Q: A glutamate on one of the target's helices meets three side chains of a nanobody at once. The target is a DUF721 domain-containing protein from the Patescibacteria group.

Target sequence: MEELKTYLARYKNLKAPHASTIKLLIQTVNDECGITLIEKNVSIRQGGVVLSCHPTVRSELLQNSTHIISLLHKKYNVRISFIR

Starting nanobody: QVQLQESGGGLVQAGGSLRLSCAASGITIRDHNMAWYRQTPGKQRERIAIIYSSGSTKYVDSVKGRFTISRDDAKNTMYLQMNSLIPEDTAVYYCNLGAVIDGEPELFWGRGTQVTVSS

Predicted structure:
């Protein structure tokens, strides 16, 4: 039983890495830009954020990327190298 | 088809006031976040005020206390009341609306209205 619980905890972490980072990004973008992203719009790759969203949203987020990265660090101690 | 049309811009003396309007068509503004941006030549456009669907608002420091964003859902129109204008407020002002269309967030922009503040 203990071995199964440990395996399930490790599996859960592997299955959904970055879930809290993605939620904090979505919250920060909404609070600062008024843009309501959803989880499919965002993935984390090699320490950065990769956007999969409408070009009008993508263009605006890229223009604000330095500010968004700074707020994630300042408010939540989340380190993101880039938004693309 | 969503369209945003700004009006109310013009020439005003420093210390004066203007009220900008943004009339929306093709979408009901009540359930959406909306914002005012401004842009001076050679600079990146900046969001200066936002009104959330909840009615809460945020402002950048340079306009706090002088500018008020509001909306009238019955007229499907957003407003920006600009008081105590200074020459640094001279810019093209753009209306912005954020919506989720078929599960995809999208931004819509107006064509802009010129505000010129003379000293």
């Amino acid at each position: 039983m203990e071995e199964l619980k440990t395996y399930l905890a490790r599996y859960k972490n592997l299955k959904a890495p970055h879930a809290s980072t993605i939620k904090l990004l979505i919250q920060t973008v909404n609070d600062e830009c008024g843009i309501t992203l959803i989880e499919k719009n965002v993935s984390i790759r090699q320490g950065g954020v990769v956007l999969s969203c409408h070009p009008t949203v993508r263009s605006e987020l890229l223009q604000n990327s330095t500010h968004i990265i700074s707020l994630l660090h300042k408010k939540y101690n989340v380190r993101i190298s880039f938004i693309r | 088809q969503v369209q945003l049309q700004e009006s109310g811009g013009g020439l005003v003396q420093a210390g004066g006031s203007l009220r900008l309007s943004c009339a929306a068509s093709g979408i009901t503004i009540r359930d959406h976040n909306m914002a005012w941006y401004r842009q001076t030549p050679g600079k990146q456009r900046e969001r200066i005020a936002i009104i959330y669907s909840s009615g809460s608002t945020k402002y950048v420091d340079s306009v706090k206390g002088r500018f008020t964003i509001s909306r009238d859902d019955a007229k499907n129109t957003m407003y920006l009341q600009m008081n105590s204008l200074i020459p640094e407020d001279t810019a093209v002002y753009y209306c912005n609306l954020g919506a989720v269309i078929d599960g995809e967030p999208e931004l819509f922009w107006g064509r802009g209205t010129q505000v010129t503040v003379s000293s």

How do they fit together?

A: Every structure here is predicted, and every binding outcome is computed from those structures rather than measured. Numbering is sequential along each chain, with no antibody scheme.

That glutamate is target Glu60, which forms salt bridges with the binder's framework Arg45 and Arg47 and a hydrogen bond with its Tyr37. The binder's CDR1 loop meets target Gly34, CDR2 reaches target Asn30, Asp31 and Glu32, and CDR3 covers a largely nonpolar patch including target Ile35, Leu37 and Val57. Each trial mutates the incumbent, meaning the best binder so far.

Q: Briefly, what does Glu106Ile + Leu107His do to binding?

A: It greatly impairs predicted binding. In the starting CDR3, Glu106 rests against target His54, and Leu107 against target Ile35, Thr56, Val57 and Glu60. The variant has no reliable docking position. Polar histidine may suit that greasy patch poorly, but the two mutations cannot be judged separately.

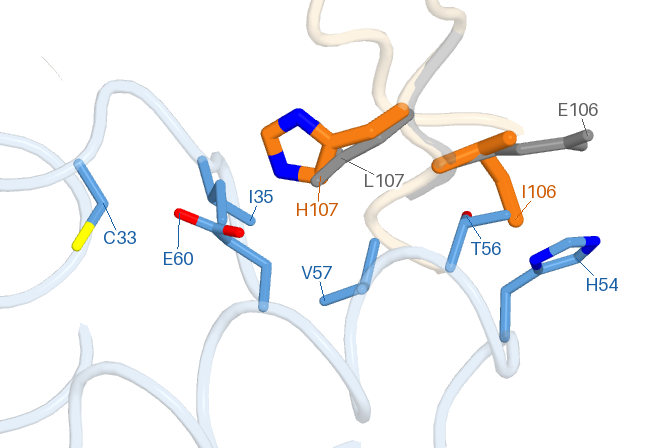
Glu106Ile + Leu107His laid onto the earlier pose, with old side chains gray, new ones orange, and target residues including Ile35, His54, Val57 and Glu60 blue. Here and below, any dashes link polar atoms that lie close in one sampled model; the text goes by what most predictions agree on, which may be fewer bonds.

Q: Does Tyr52Thr cost us anything in binding?

A: No, it gains predicted binding and becomes the incumbent. Tyr52 in CDR2 lies against target Asn30 and Asp31 and hydrogen-bonds to their backbone, whereas threonine only grazes them. Elsewhere, binder Arg47 gains a hydrogen bond to target Asn64 and binder Val100 meets target Thr36, though binder Lys58 and Leu107 each lose a hydrogen bond. The benefit may come from this wider resettling.

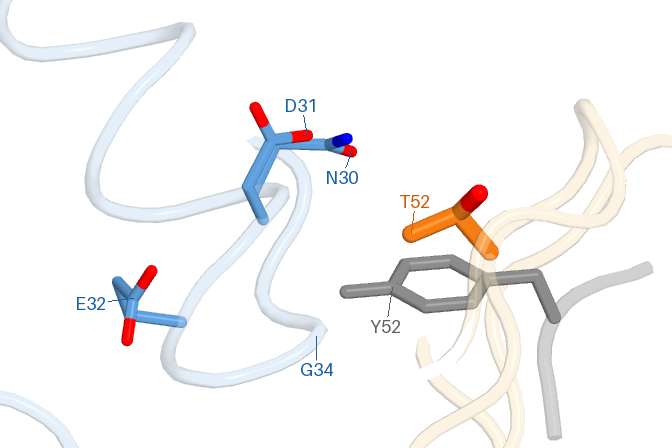
Tyr52Thr beside target Asn30, Asp31, Glu32 and Gly34.

Q: Is Gly103Tyr + Leu107Trp expected to bind less well than the incumbent?

A: Yes, far weaker binding is predicted. In the incumbent's CDR3, the Gly103 backbone hydrogen-bonds to target Lys40, and Leu107 sits against target Ile35, Val57 and Glu60. The variant cannot be placed with confidence. Either bulky ring could crowd the loop.

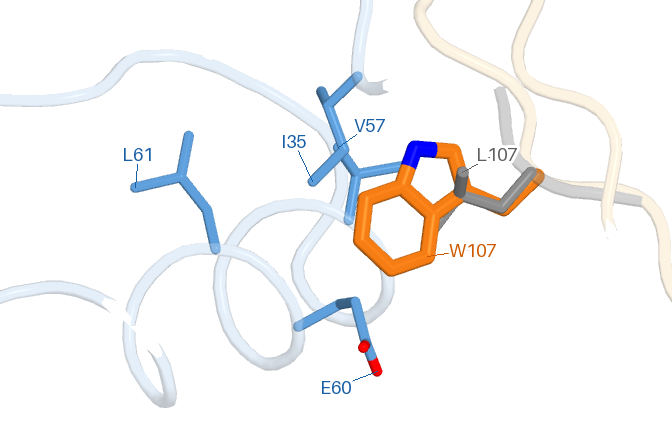
Leu107Trp superimposed on the earlier pose, near target Ile35, Val57, Glu60 and Leu61.

Q: In brief, Asn33Leu + Glu106Thr and binding?

A: Predicted binding falls sharply. Asn33 in CDR1 hydrogen-bonds to target Asn30 and leans on target Gly34, while binder Glu106 only brushes target Val57. No dependable complex emerges. Leucine's side chain cannot make that hydrogen bond, which is a plausible cause, although the threonine may contribute.

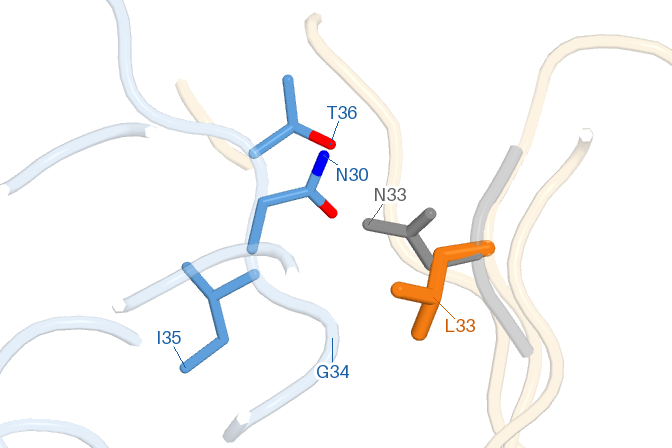
Asn33Leu with target Asn30, Gly34, Ile35 and Thr36.

Q: Is there a binding cost to Gly98Gln?

A: Yes, predicted binding drops. Gly98 in CDR3 scarcely reaches target Gly34 and Thr36. Glutamine presses against target Ile35 and Thr36 and hydrogen-bonds to the latter's backbone and side chain. However, binder Pro105 loses target Thr36 and Cys53 while picking up Val57. The long side chain may make its contacts at the expense of the rest of the loop.

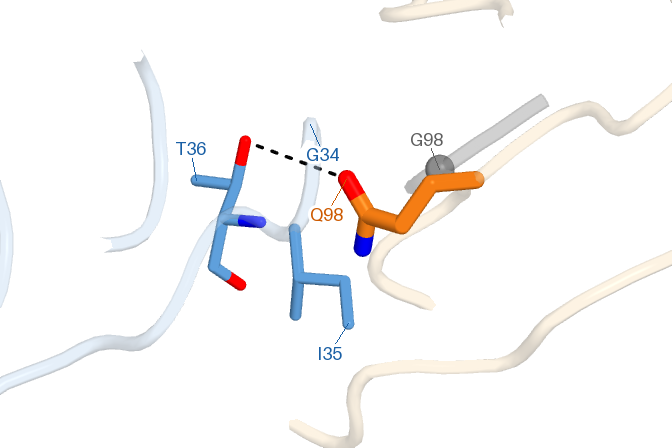
Gly98Gln next to target Gly34, Ile35 and Thr36.

Q: Should we expect Asn33Thr + Thr52Leu to bind less well than the incumbent?

A: Yes, much weaker binding is expected. Binder Thr33 keeps the contact with target Gly34 but lacks asparagine's hydrogen bond to target Asn30. Binder Leu52 settles against target Asp31, which threonine only skims, and binder Arg47 loses its salt bridge to target Glu60. Those polar losses may explain the result, but neither mutation is isolated.

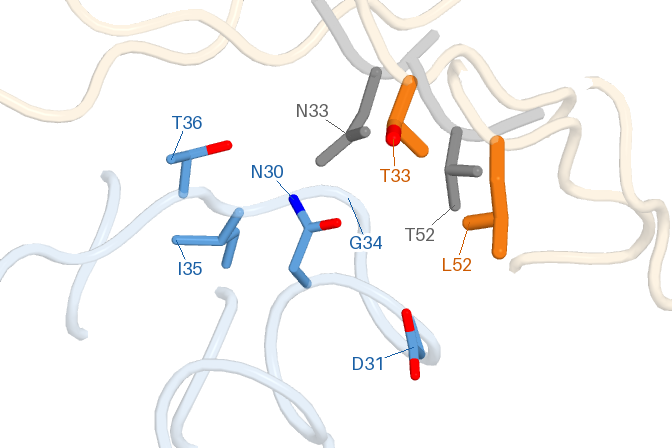
Asn33Thr + Thr52Leu near target Asn30, Asp31 and Gly34.

Q: How does Ala99Ser affect binding?

A: It impairs predicted binding. Either side chain at this CDR3 position makes only glancing contact with target Thr36, so the local contacts explain little. Farther off, binder Trp109 meets target Glu60, but binder Arg47 loses its salt bridge there and binder Gly103 its hydrogen bond to target Lys40, suggesting an indirect effect.

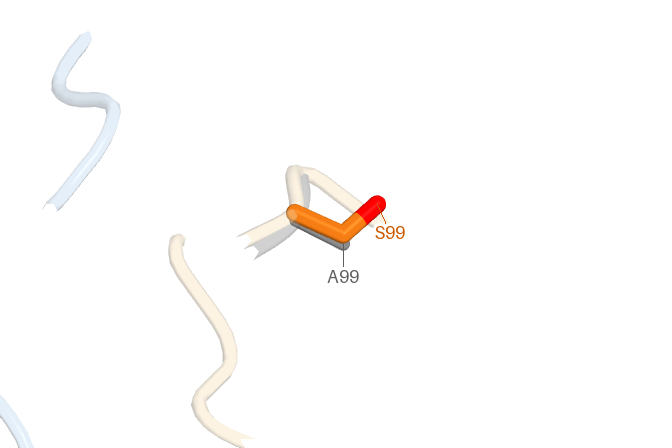
Ala99Ser, with no target residue near enough to draw.

Q: Do we give up any binding with Ser54Asp + Glu104Trp?

A: No, predicted binding improves, and both mutations join Thr52 in the incumbent. Position 54 in CDR2 has no stable target contact before or after. In CDR3, Glu104 only skirts target Asn41, Cys53 and His54, whereas tryptophan lies against the latter two. Binder Val100 also gains target Ile38, binder Pro105 loses target Thr36, and the binder's Gly103 hydrogen bond moves from target Lys40 to Asn41. A broad ring plausibly covers this surface better, though the gain belongs to the pair.

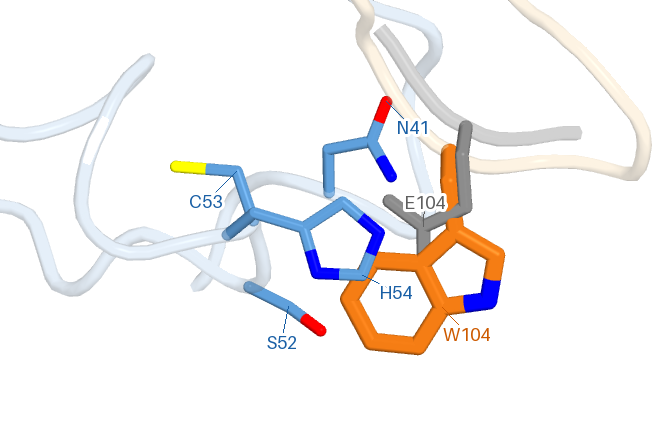
Glu104Trp alongside target Asn41, Ser52, Cys53 and His54.

Q: Would one expect Pro105Gly to weaken binding?

A: Yes, a large loss is expected. Pro105 in CDR3 nestles against target Leu37, Asn41 and Cys53, and with glycine the binder finds no convincing placement. Proline supplies both a nonpolar ring and a restrained backbone, and losing either could matter.

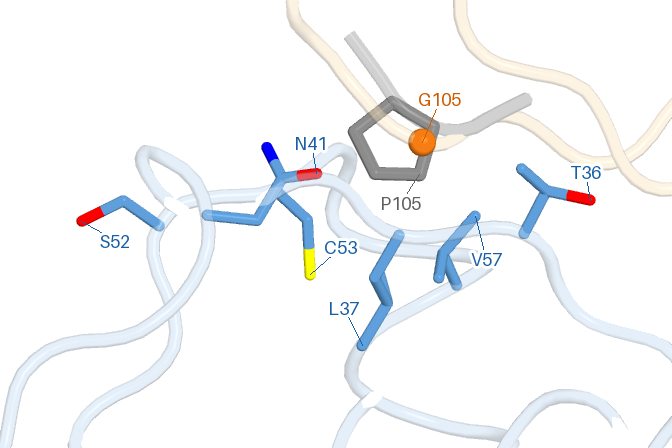
Pro105Gly among target residues including Leu37, Asn41 and Cys53.

Q: Briefly, Ser53Thr and binding?

A: It severely impairs modelled binding. Neither residue at this CDR2 position holds a steady target contact. Binder Asn33, however, loses its hold on target Gly34, and its hydrogen bond to target Asn30 shifts to that residue's backbone. Binder Lys58 and Glu106 gain contacts with target Asp31 and His54, respectively. Threonine's branch may disturb the neighbouring CDR1 loop.

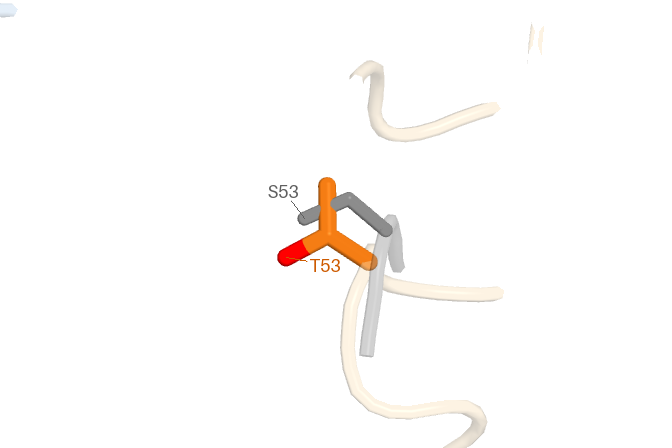
Ser53Thr, with no target residue within drawing range.

Q: Does Thr52Phe cost any binding?

A: Yes, a great deal in this prediction. Binder Thr52 lightly touches target Asn30 and Asp31, while the phenylalanine variant yields no trustworthy pose. That leaves no new contacts to explain the loss.

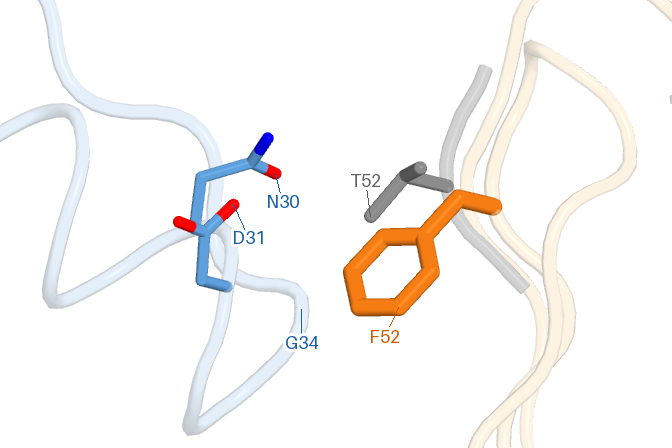
Thr52Phe beside target Asn30, Asp31 and Gly34.

Q: Would Gly98Ala be expected to bind less well than the incumbent?

A: No, better binding is predicted, and it becomes the incumbent. Like glycine, binder Ala98 grazes target Gly34 and Thr36, and it now brushes target Ile35, which binder Leu107 lets go. A methyl group may fill a small gap or steady CDR3 without displacing binder Pro105 as glutamine appears to.

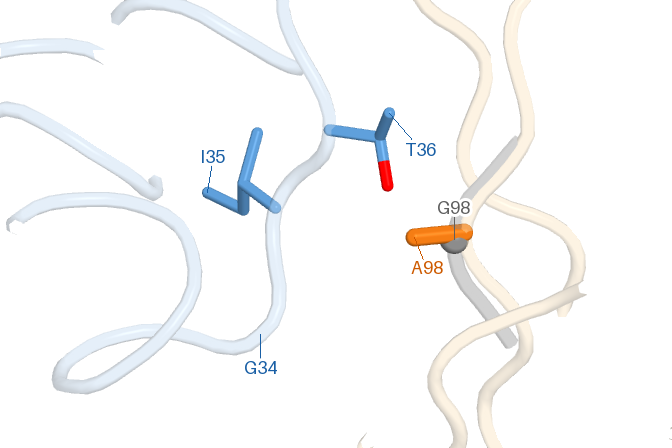
Gly98Ala with target Gly34, Ile35 and Thr36.

Q: What does Ile50Phe + Lys58Ile do to binding?

A: Predicted binding is far worse. In the incumbent's CDR2, Ile50 rests on target Cys33 and Gly34, and Lys58 forms a salt bridge with target Glu32. The variant's placement is uncertain. Isoleucine cannot pair with that charge, and phenylalanine may be too large so near the target backbone, so either could be responsible.

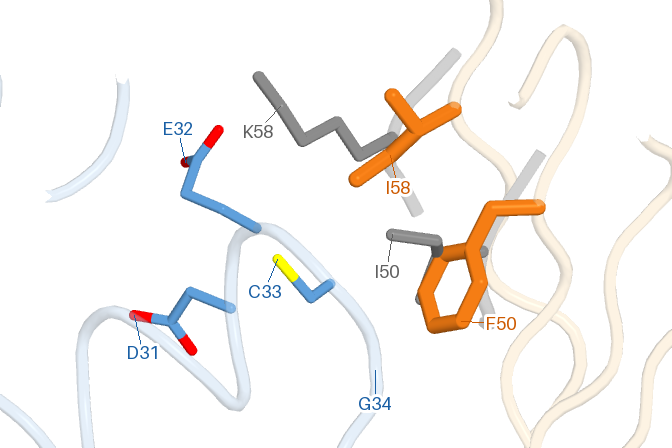
Ile50Phe + Lys58Ile near target Asp31, Glu32, Cys33 and Gly34.

Q: Is any binding lost with Pro105Val + Leu107Arg?

A: Yes, the predicted loss is large. Binder Pro105 contacts target Leu37, Asn41 and Cys53, and binder Leu107 contacts target Val57 and Glu60. No reliable complex remains once both change. Valine may loosen the loop, and arginine may bring charge onto a partly nonpolar surface, despite the nearby glutamate.

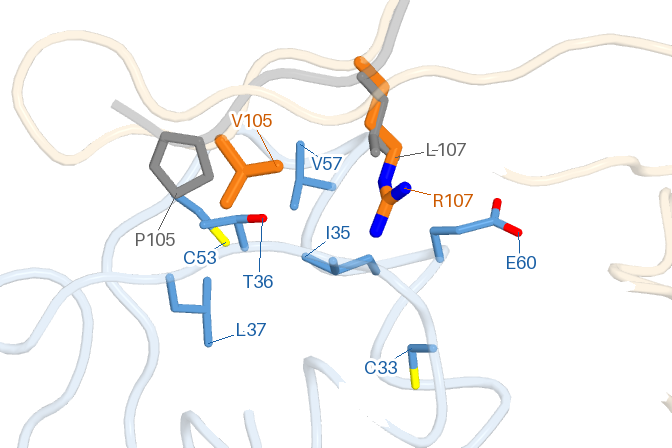
Pro105Val + Leu107Arg overlaid on the earlier pose, near target Leu37, Cys53, Val57 and Glu60.

Q: Is weaker binding expected from Ile50Val + Pro105Tyr?

A: Yes, much weaker binding is predicted. Valine shortens the binder side chain that meets target Cys33 and Gly34, while tyrosine replaces the compact proline beside target Leu37, Asn41 and Cys53. The variant does not dock convincingly. This fits a need for proline, though valine's share is unknown.

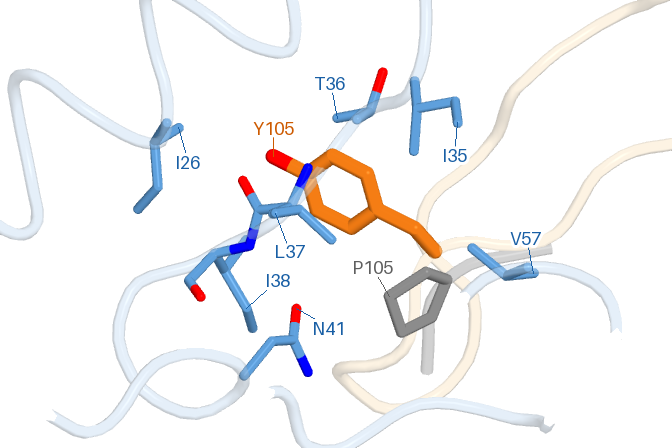
Pro105Tyr laid onto the earlier pose, among target residues including Thr36, Leu37, Ile38 and Asn41.

Q: In short, Gly103Leu and binding?

A: It impairs predicted binding. Binder Leu103 keeps glycine's backbone hydrogen bond to target Asn41 and adds contact with target Ile38 and Lys40. Binder Pro105 and Leu107 gain contacts too, but binder Val100 loses target Ile38. Leucine may displace that valine or strain a bend that suits glycine.

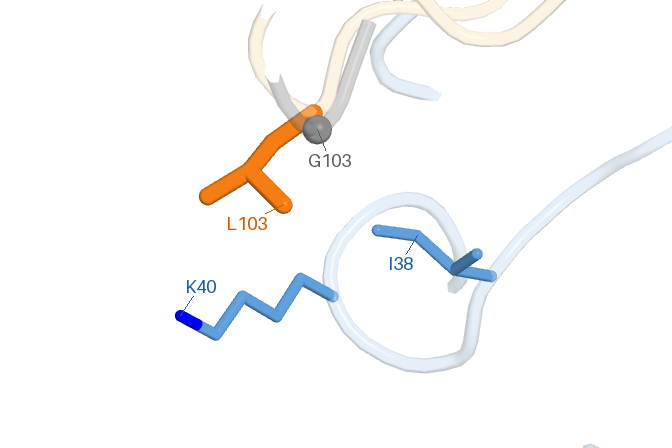
Gly103Leu next to target Ile38 and Lys40.

Q: With Ala98 now in the binder, does Thr52Phe cost us anything?

A: Predicted binding roughly holds, and the incumbent stays. Binder Thr52 just reaches target Asn30, whereas phenylalanine lies against both Asn30 and Asp31. Binder Lys58 and Leu107 regain hydrogen bonds, while binder Asn33 loses its bond to target Asn30 and binder Val100 leaves target Ile38. These changes may cancel. The contrast with the earlier Thr52Phe trial suggests dependence on the surrounding sequence, or uncertainty in the predictions.

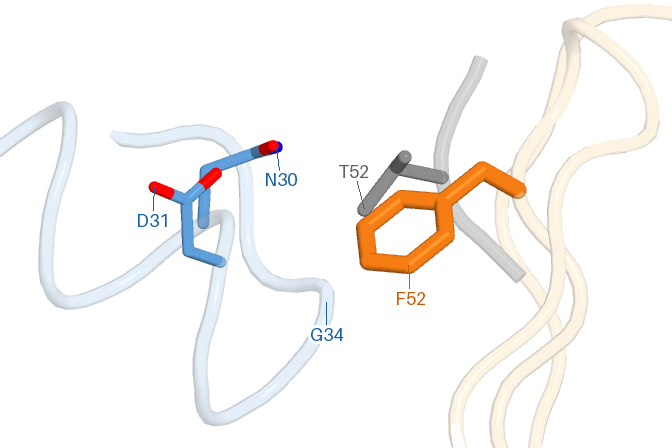
Thr52Phe with target Asn30, Asp31 and Gly34.

Q: Which design is best overall?

A: The one carrying Tyr52Thr + Ser54Asp + Gly98Ala + Glu104Trp. It is predicted to bind far better than the start, with a confidently modelled interface.

Its sequence: QVQLQESGGGLVQAGGSLRLSCAASGITIRDHNMAWYRQTPGKQRERIAIITSDGSTKYVDSVKGRFTISRDDAKNTMYLQMNSLIPEDTAVYYCNLAAVIDGWPELFWGRGTQVTVSS

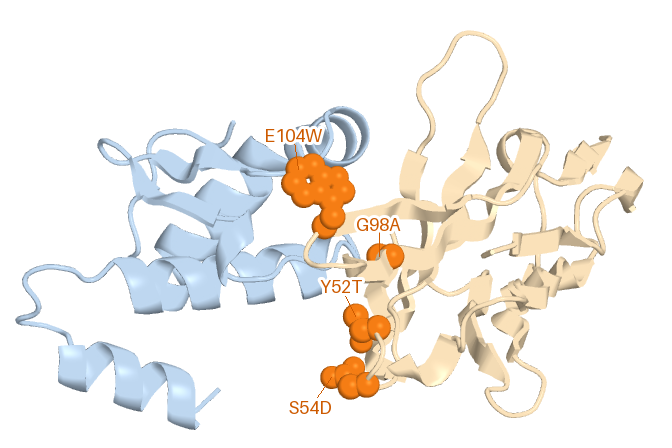
The whole final complex, with the target pale blue, the binder pale orange, and side chains that differ from the start as orange spheres.

Q: What does this target want from a binder?

A: The predictions favor positive charges and hydrogen-bond donors around target Glu60, supplied by binder Tyr37, Arg45 and Arg47, although no trial mutates these. Along target Asn30 to Gly34, they favor keeping the binder's polar Asn33, nonpolar Ile50 and positive Lys58, on evidence from paired mutations. Threonine does well at binder position 52, where aromatic rings give mixed results.

In CDR3, they favor a small alanine at 98, alanine over serine at 99, and glycine over leucine at 103. Nonpolar contact comes from binder Val100 on target Thr36 and Ile38, binder Trp104 (introduced together with Asp54) on target Ser52 to His54, and binder Leu107 on target Val57. Binder Pro105, against target Leu37, Asn41 and Cys53, has particularly clear support.

They disfavor replacing that proline, branching at binder position 53, and the combinations that put bulky or polar residues at 107. They also caution against adding contacts for their own sake, since a longer side chain can touch more of this target and still lower predicted binding.